# Fitting a minibinder to an HTH HARE-type domain-containing protein

Let's begin with the surface our binder covers. The target, an HTH HARE-type domain-containing protein from Verrucomicrobiota, offers two neighboring patches. Its N-terminal helix displays aliphatic side chains beside charged ones, while a later loop and helix display a lysine, several polar groups and a tyrosine.

Here is the target: MKLTDVNKYVALREALANEKTALEARLAAINAALEGKAPAVAAKPGPKPGVRRRGKRAKNEMSMKEAVVKALAAKPLSRTELLQAVLKLGYKFTAKNPLNSLSTLLYSDKSIKNTDGKFAVGK

And here is the starting binder, 63 residues long: PSRRARRLFRLFMRLPRKVRRTGDERLDIRADVYMNYFFWLVDEGEDAEIIDQLIAIVESLLQ

Predicted structure:
């Protein structure tokens, strides 16, 4: 994958974020206009849609590294395969980008080796 | 990973703090996408020229 392709993808992601913001503003304006005909009761607005806030997530039974080591016990896995295996073990990511969070661990932890795109516990 | 890759990784680790401090959604998108590309590049085989270009991009984002 070339950097120029990545730069185009970034521009598209930014354009989509701009469009999403504009559509949300229009939706909010439409909803306010529709609700402006009804007497307002002092009801608190609920959480924003799409945030799906449940307060804090459940506590993990094991650390991310413990889950990674367990997931790699059988065979070397690619970065994406490892993410799926860690999720299957029940690990709950709190970061908005679980793959980048996992990758940060994989890159910074010396006990985890990468051979041709497959990760393993080793030396 | 190479010395270049380790330098770039350290630069990337500074971006989440700046995103949180500024609330800049555009910076958040750039950090997310470029970081994912960096990790993919390290997996598939580093390219020094691409790593140098990413360093320049991330340094610009940190200013």
């Amino acid at each position: 994958m070339k950097l120029t392709d990545v730069n185009k993808y970034v521009a598209l992601r930014e354009a989509l974020a701009n469009e999403k913001t504009a559509l949300e503003a229009r939706l909010a304006a439409i909803n306010a206009a529709l609700e402006g005909k009804a007497p307002a009761v002092a009801a608190k607005p609920g959480p924003k849609p799409g945030v799906r806030r449940r307060g804090k997530r459940a506590k993990n039974e094991m650390s991310m590294k413990e889950a990674v080591v367990k997931a790699l016990a059988a065979k070397p896995l690619s970065r994406t395969e490892l993410l799926q295996a860690v999720l299957k073990l029940g690990y709950k990511f709190t970061a908005k980008n679980p793959l980048n969070s996992l990758s940060t661990l994989l890159y910074s932890d010396k006990s985890i080796k990468n051979t041709d795109g497959k990760f393993a516990v080793g030396k | 990973p190479s010395r270049r890759a380790r330098r770039l990784f350290r630069l990337f680790m500074r971006l989440p703090r700046k995103v949180r401090r500024t609330g800049d959604e555009r910076l958040d998108i750039r950090a997310d996408v470029y970081m994912n590309y960096f990790f993919w590049l390290v997996d598939e085989g580093e390219d020094a020229e691409i790593i140098d270009q990413l360093i320049a991009i991330v340094e610009s984002l940190l200013q």

The binder has three helices, and the second lies across both patches. Every structure and outcome we discuss comes from a prediction model, so real binding may differ. We compare each variant with the reference, meaning the best design so far.

## 1. D32E and N36S

We start in helix 2. Binder D32 hydrogen-bonds to target N97 and N100, while binder N36 only grazes target R79, L99 and N100.

The status of this pair: predicted affinity is greatly improved, and both substitutions enter the reference. E32 forms a salt bridge with target R13, and S36 hydrogen-bonds to both asparagines. The small hydroxyl may suit this polar patch better than an amide, though we cannot divide the credit from this variant.

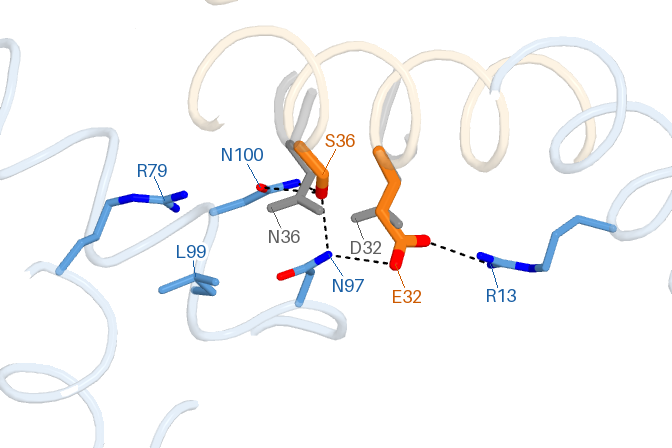
D32E and N36S near target R13, N97 and N100, with old side chains gray, new ones orange and target residues blue. Only one of the repeated predictions is pictured each time, with dashes for its possible hydrogen bonds; the text follows the consensus of the predictions, so the two can differ.

## 2. S36T

Now we add a methyl group to binder S36, the partner of target N97 and N100.

Per the model, S36T probably lowers affinity, so serine stays. Threonine keeps the hydrogen bond to N100 but loses the one to N97. Its branch may prevent the hydroxyl from facing both partners, and added contacts with target Y107 elsewhere do not compensate.

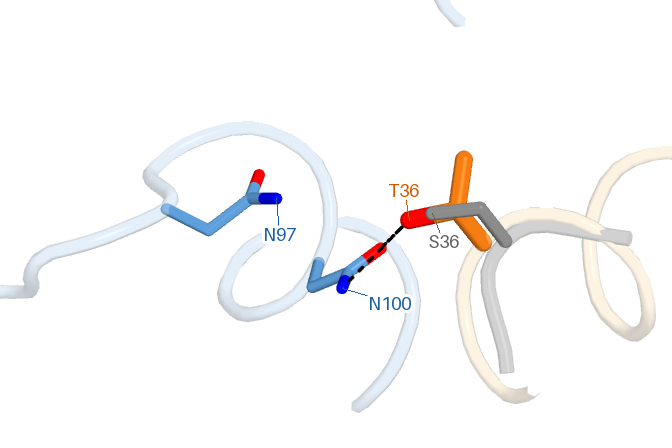
S36T beside target N97 and N100.

## 3. R30Y and Q53F

Binder R30 lies against target V10 and forms a salt bridge with target E14. Binder Q53, in helix 3, touches target L3. Both become aromatic.

Our model estimates that binding falls sharply, and we keep the reference. This variant cannot be placed reliably, so we have no new contacts to read. Losing the positive charge opposite E14 is one plausible cause, but either ring might also fit poorly.

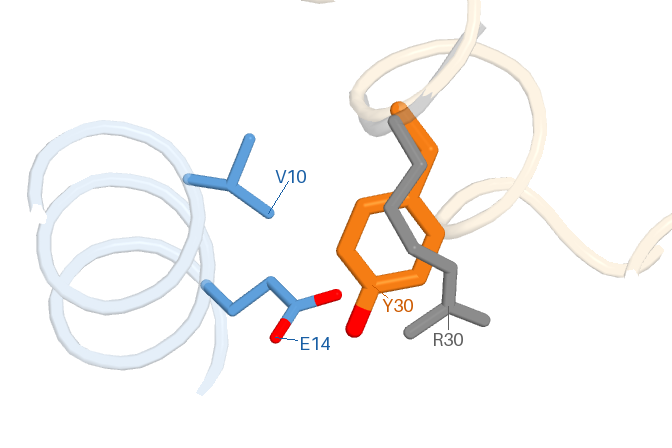
R30Y laid onto the reference pose, with target V10 and E14.

## 4. E32D and I57E

Next, binder E32, which meets target R13, N97 and N100, returns to aspartate. Binder I57, which rests against target L3, becomes glutamate.

The status here: predicted affinity is far below that of the reference, which stands. In this setting D32 still reaches R13 and bonds to both asparagines, whereas E57 scarcely meets L3. Binder Y34 and M35 also lose contact with target V10 and N100, respectively. Putting a charge beside a leucine looks the likelier problem, although neither substitution is tested alone.

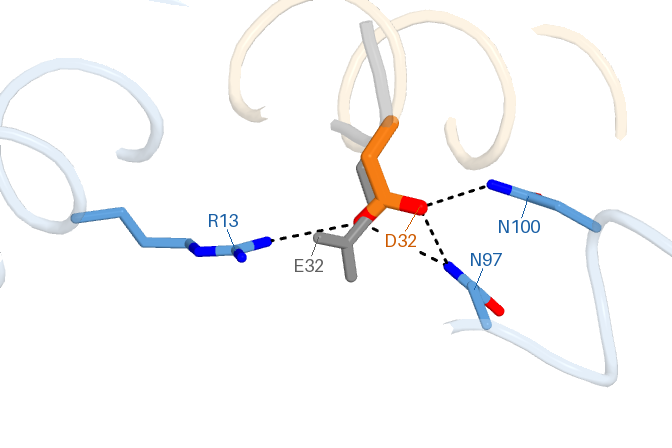
E32D among target R13, N97 and N100.

## 5. V33M and Q53I

Binder V33 nestles against target Y9 and V10, and binder Q53 against target L3. The first grows into methionine, and the second becomes isoleucine.

Per the model, the pair probably lowers affinity a great deal, and neither is kept. No dependable arrangement of the complex emerges. Methionine may be too long for the space valine fills, but we cannot separate that from the change in helix 3.

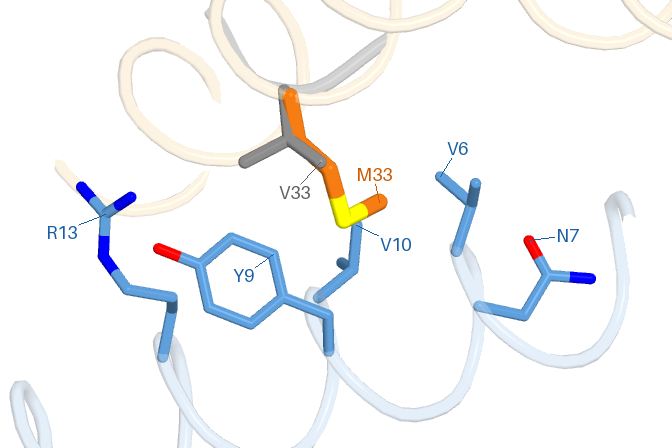
V33M laid onto the reference pose, with target V6, N7, Y9, V10 and R13.

## 6. R30K

We return to binder R30, with its contacts to target V10 and E14, and exchange one positive side chain for another.

Our model estimates that binding is essentially unchanged, so the reference keeps arginine. Lysine preserves the salt bridge and lies along both target residues. A positive charge on a flexible stalk seems sufficient here.

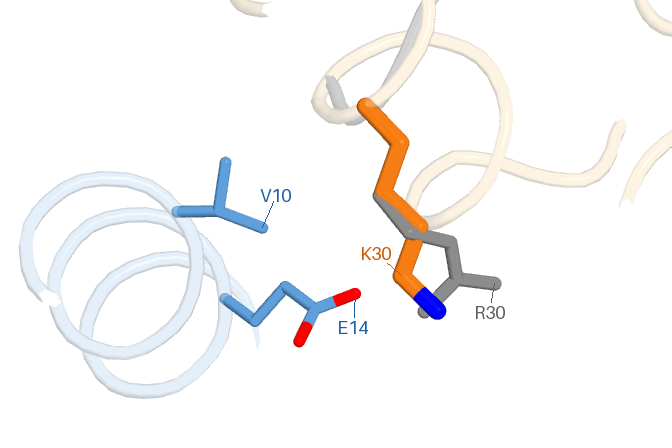
R30K beside target V10 and E14.

## 7. E25W and R26F

Near the start of helix 2, binder E25 touches target A17, and binder R26 touches target E14. Both charges give way to aromatic rings.

The status of these substitutions: predicted affinity is diminished, and we leave them behind. W25 spreads over target A17, N18, G46, P47 and P49, while F26 meets target E14 and N18. So broader contact does not explain the result. Perhaps removing a positive charge near E14 costs more than the rings return.

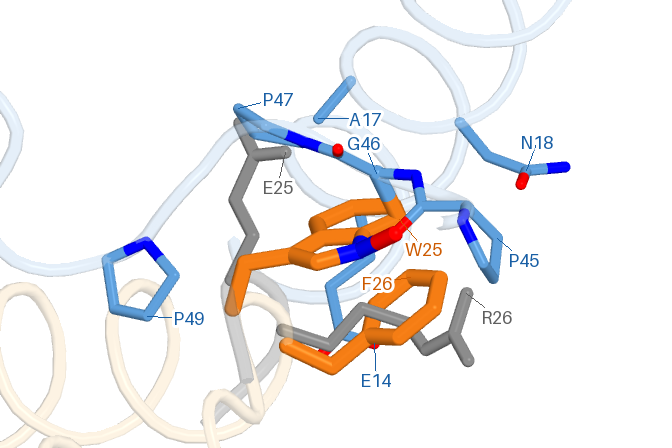
E25W and R26F with target residues including E14, A17, N18, P47 and P49.

## 8. Y37R and L54P

Binder Y37 hydrogen-bonds to the backbone of target M1 and L3, and its ring lies against those residues and target V6. Binder L54 only brushes L3. They become arginine and proline, respectively.

Per the model, affinity probably drops steeply, and the reference stays. The binder's position is now uncertain. Arginine may be a poor stand-in for a ring on this nonpolar patch, and proline may disrupt helix 3. Either could be enough.

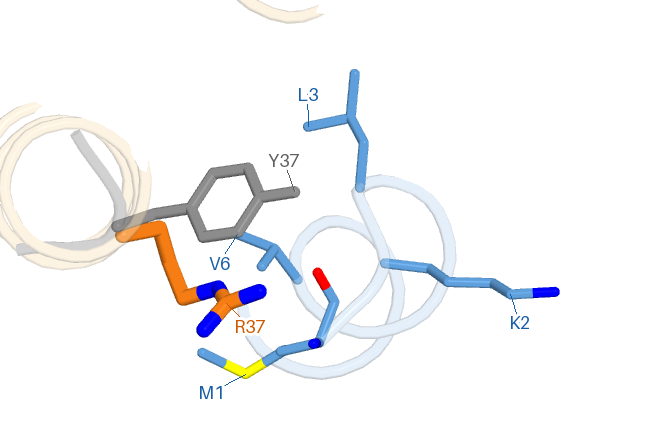
Y37R laid onto the reference pose, with target M1, K2, L3 and V6.

## 9. E25V and W40Y

Binder E25, against target A17, now becomes valine. Binder W40, against target M1, becomes tyrosine.

Our model estimates that this pair boosts binding, and we carry both forward. Yet V25 makes only glancing contact with A17, as does Y40 with target M1 and R79. The contacts offer no clear explanation, and we cannot tell which substitution matters.

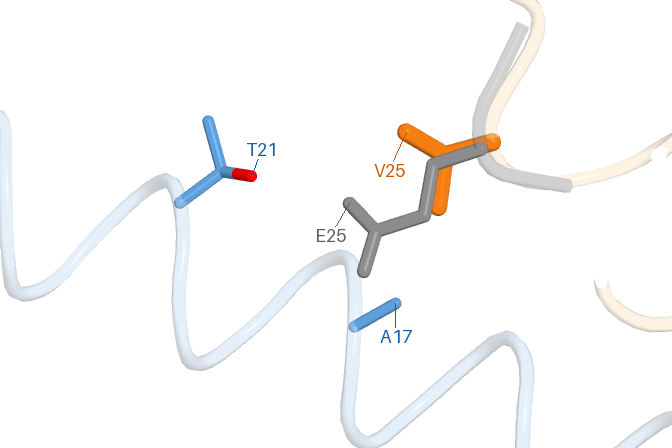
E25V near target A17 and T21.

## 10. S36A and Y40F

Here we remove two hydroxyls. One belongs to binder S36, bonded to target N97 and N100, and the other to binder Y40, which skims target M1 and R79.

The status of this variant: predicted affinity is greatly diminished, so the reference is unchanged. F40 settles against target M1, but A36 loses both hydrogen bonds. Together with the threonine result, that suggests a well-placed serine hydroxyl matters, although position 40 may contribute too.

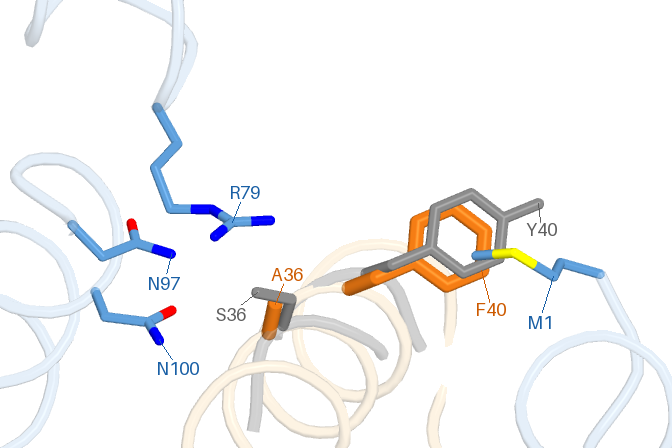
S36A and Y40F with target M1, R79, N97 and N100.

## 11. P1M

Let's move to the binder's N-terminal loop, where P1 has only a faint contact with target Y107. We substitute methionine.

Per the model, P1M probably boosts affinity, and it joins the reference. The new side chain rests against Y107, and binder R6 gains a hydrogen bond to that tyrosine's backbone. Binder D43 loses its bond to Y107, and binder F9 its contact with target S108. A flexible, nonpolar chain plausibly covers the ring better than proline can.

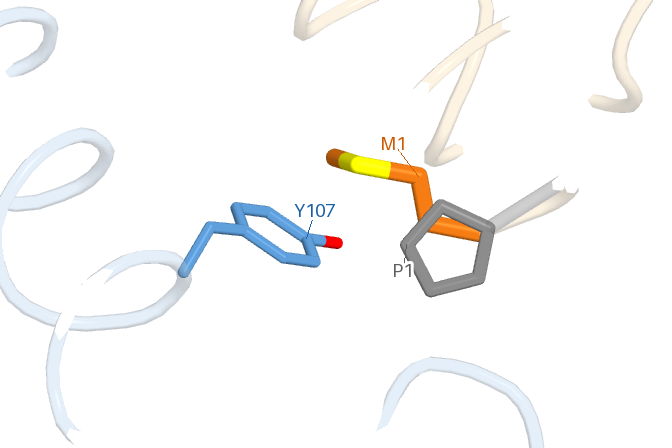
P1M beside target Y107.

## 12. I29R and F39A

Binder I29 lies along target R13 and E14, while binder F39 covers target S103 and Y107. We put a charge at the first position and remove the ring at the second.

Our model estimates a large loss of binding, so we keep neither. It also finds no trustworthy placement for the binder. Arginine might be repelled by R13, and alanine might leave a hollow beside Y107, but both explanations are inferences.

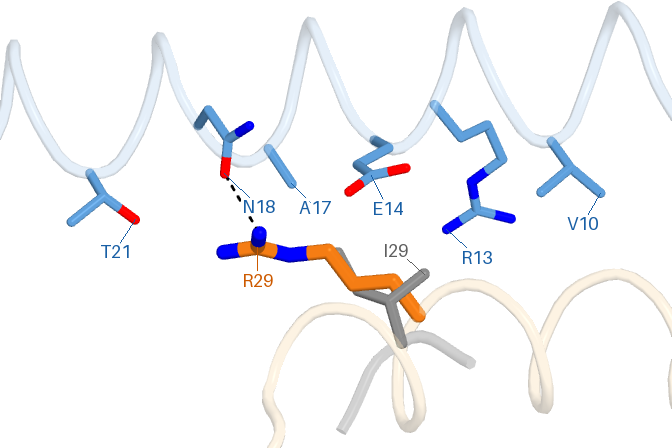
I29R with target V10, R13, E14, A17, N18 and T21.

## 13. E32M

Binder E32 currently pairs with target R13, touches target K96, and hydrogen-bonds to target N97 and, through backbone, N100. Methionine offers similar length without the charge.

The status of E32M: predicted affinity is far lower, and glutamate stays. Methionine still touches N97, and the backbone bond survives, but the salt bridge and the N97 hydrogen bond disappear. Because this substitution comes alone, it is good evidence that the model favors a carboxylate here.

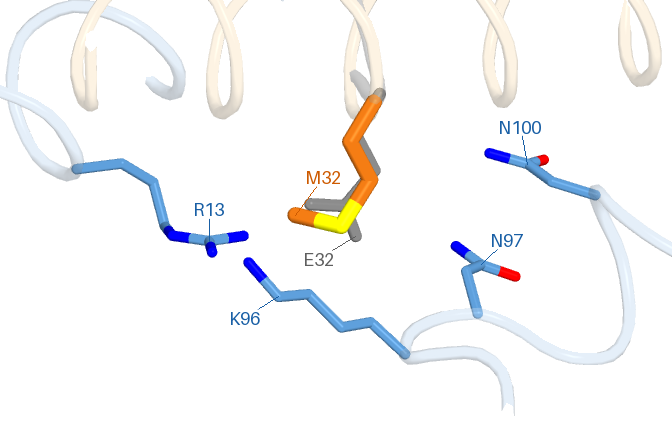
E32M among target R13, K96, N97 and N100.

## 14. F9L

In helix 1, binder F9 sits against target T104 and Y107. Leucine keeps the position hydrophobic with a smaller side chain.

Per the model, F9L probably lowers affinity, so we retain phenylalanine. Leucine hardly reaches target T104, Y107 or S108, and extra contacts from binder R30 and F39 do not make up the difference. The ring's reach and flat face seem useful here.

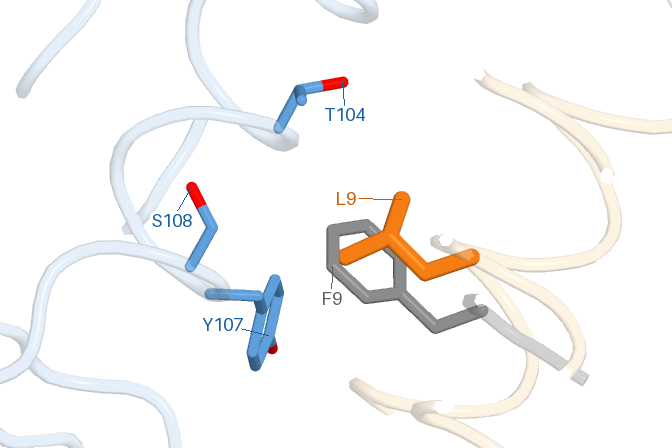
F9L facing target T104, Y107 and S108.

## 15. D28N and E32A

Now we neutralize two binder acids together: D28, which forms a salt bridge with target K96, and E32, which engages target R13, K96, N97 and N100.

Our model estimates that binding weakens greatly, and the reference holds. N28 has no lasting partner, and A32 keeps only the backbone bond with N100. The lost charge pairs are the likely reason. Since changing E32 alone already brings a large predicted loss, D28's own contribution remains unknown.

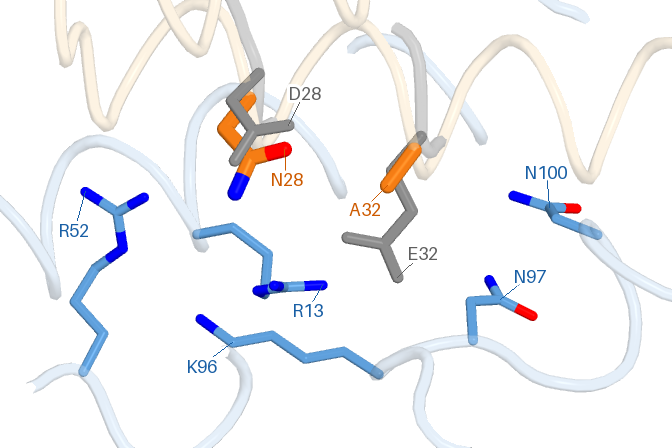
D28N and E32A with target R13, R52, K96, N97 and N100.

## 16. Q53E and A56E

Back in helix 3, binder Q53 touches target L3, while binder A56 has no consistent contact with the target. Both become glutamate.

The status of the pair: predicted affinity is diminished, and neither goes forward. E53 still touches L3, and E56 still has no partner, so the contacts leave this unexplained. The added charges may repel each other along the helix or sit poorly near the leucine.

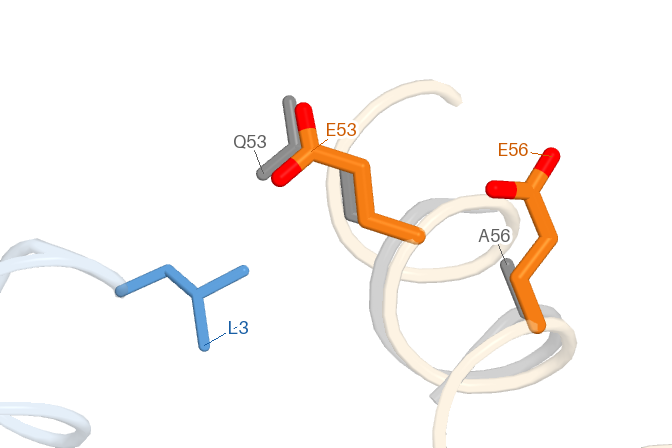
Q53E and A56E with target L3.

## 17. D47N

Binder D47 sits in a loop, without a regular partner on the target. We replace its acid with an amide.

Per the model, D47N probably makes little difference to affinity, and the reference keeps aspartate. N47 also stays clear of the target, which is presumably why this charge matters so little.

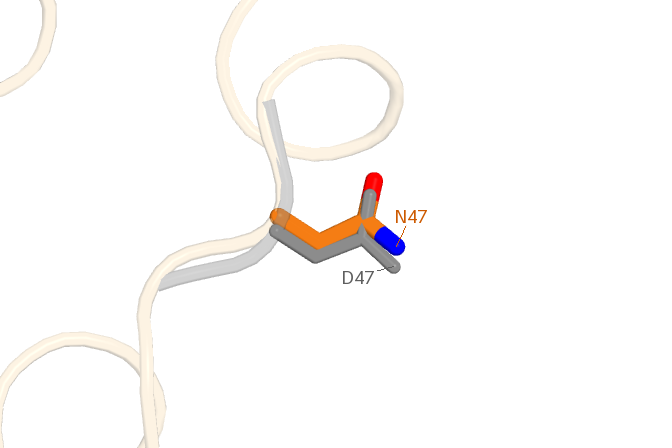
D47N, with no target residue close enough to be drawn.

## 18. R30K

Binder R30 forms a salt bridge with target E14. We try lysine again, now with P1M, E25V and W40Y in place.

Our model estimates that binding stays about the same, and arginine remains. Lysine keeps the bridge and adds contact with target V10. Seeing this in two backgrounds suggests that the charge matters more than which residue supplies it.

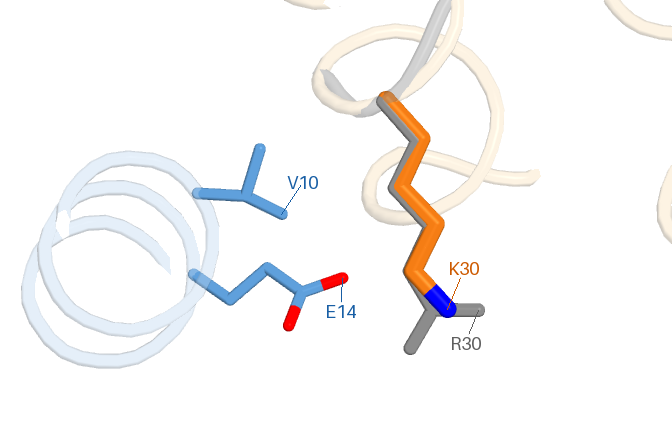
R30K with target V10 and E14.

## What this target asks of a binder

The best design overall is variant 11, which carries P1M, E25V, D32E, N36S and W40Y. It is predicted to bind far better than the starting design, and its interface is modelled with confidence.

Here is its sequence: MSRRARRLFRLFMRLPRKVRRTGDVRLDIRAEVYMSYFFYLVDEGEDAEIIDQLIAIVESLLQ

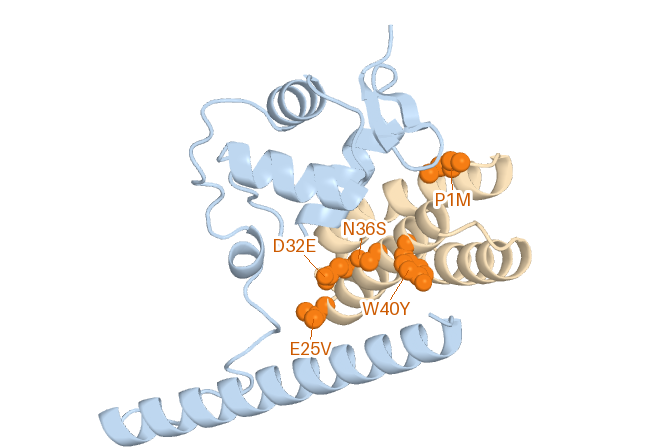
The whole final complex, with the target pale blue, the binder pale orange and side chains that differ from the start as orange spheres.

So what do the predictions favor? The clearest preferences lie in the polar center of helix 2: an acid at binder position 32, facing target R13 and N97, and serine at 36, bonding to target N97 and N100. At binder position 30, either arginine or lysine serves opposite target E14.

Around target Y107, the predictions favor nonpolar side chains with enough reach, namely methionine at binder position 1 and phenylalanine at 9. The best design also keeps binder F39 there, D28 opposite target K96, and I29, V33, Y37, Q53 and I57 along the target's N-terminal region. Those positions change only in pairs, so their individual importance is less certain, as is the separate benefit of binder V25 and Y40.

The predictions argue against neutralizing binder position 32, branching the serine at 36 or shrinking the ring at 9. More tentatively, they discourage losing the hydroxyl at 36, putting acids or proline in helix 3 near target L3, and adding aromatic bulk at binder positions 25 and 26, even when it touches more of the target.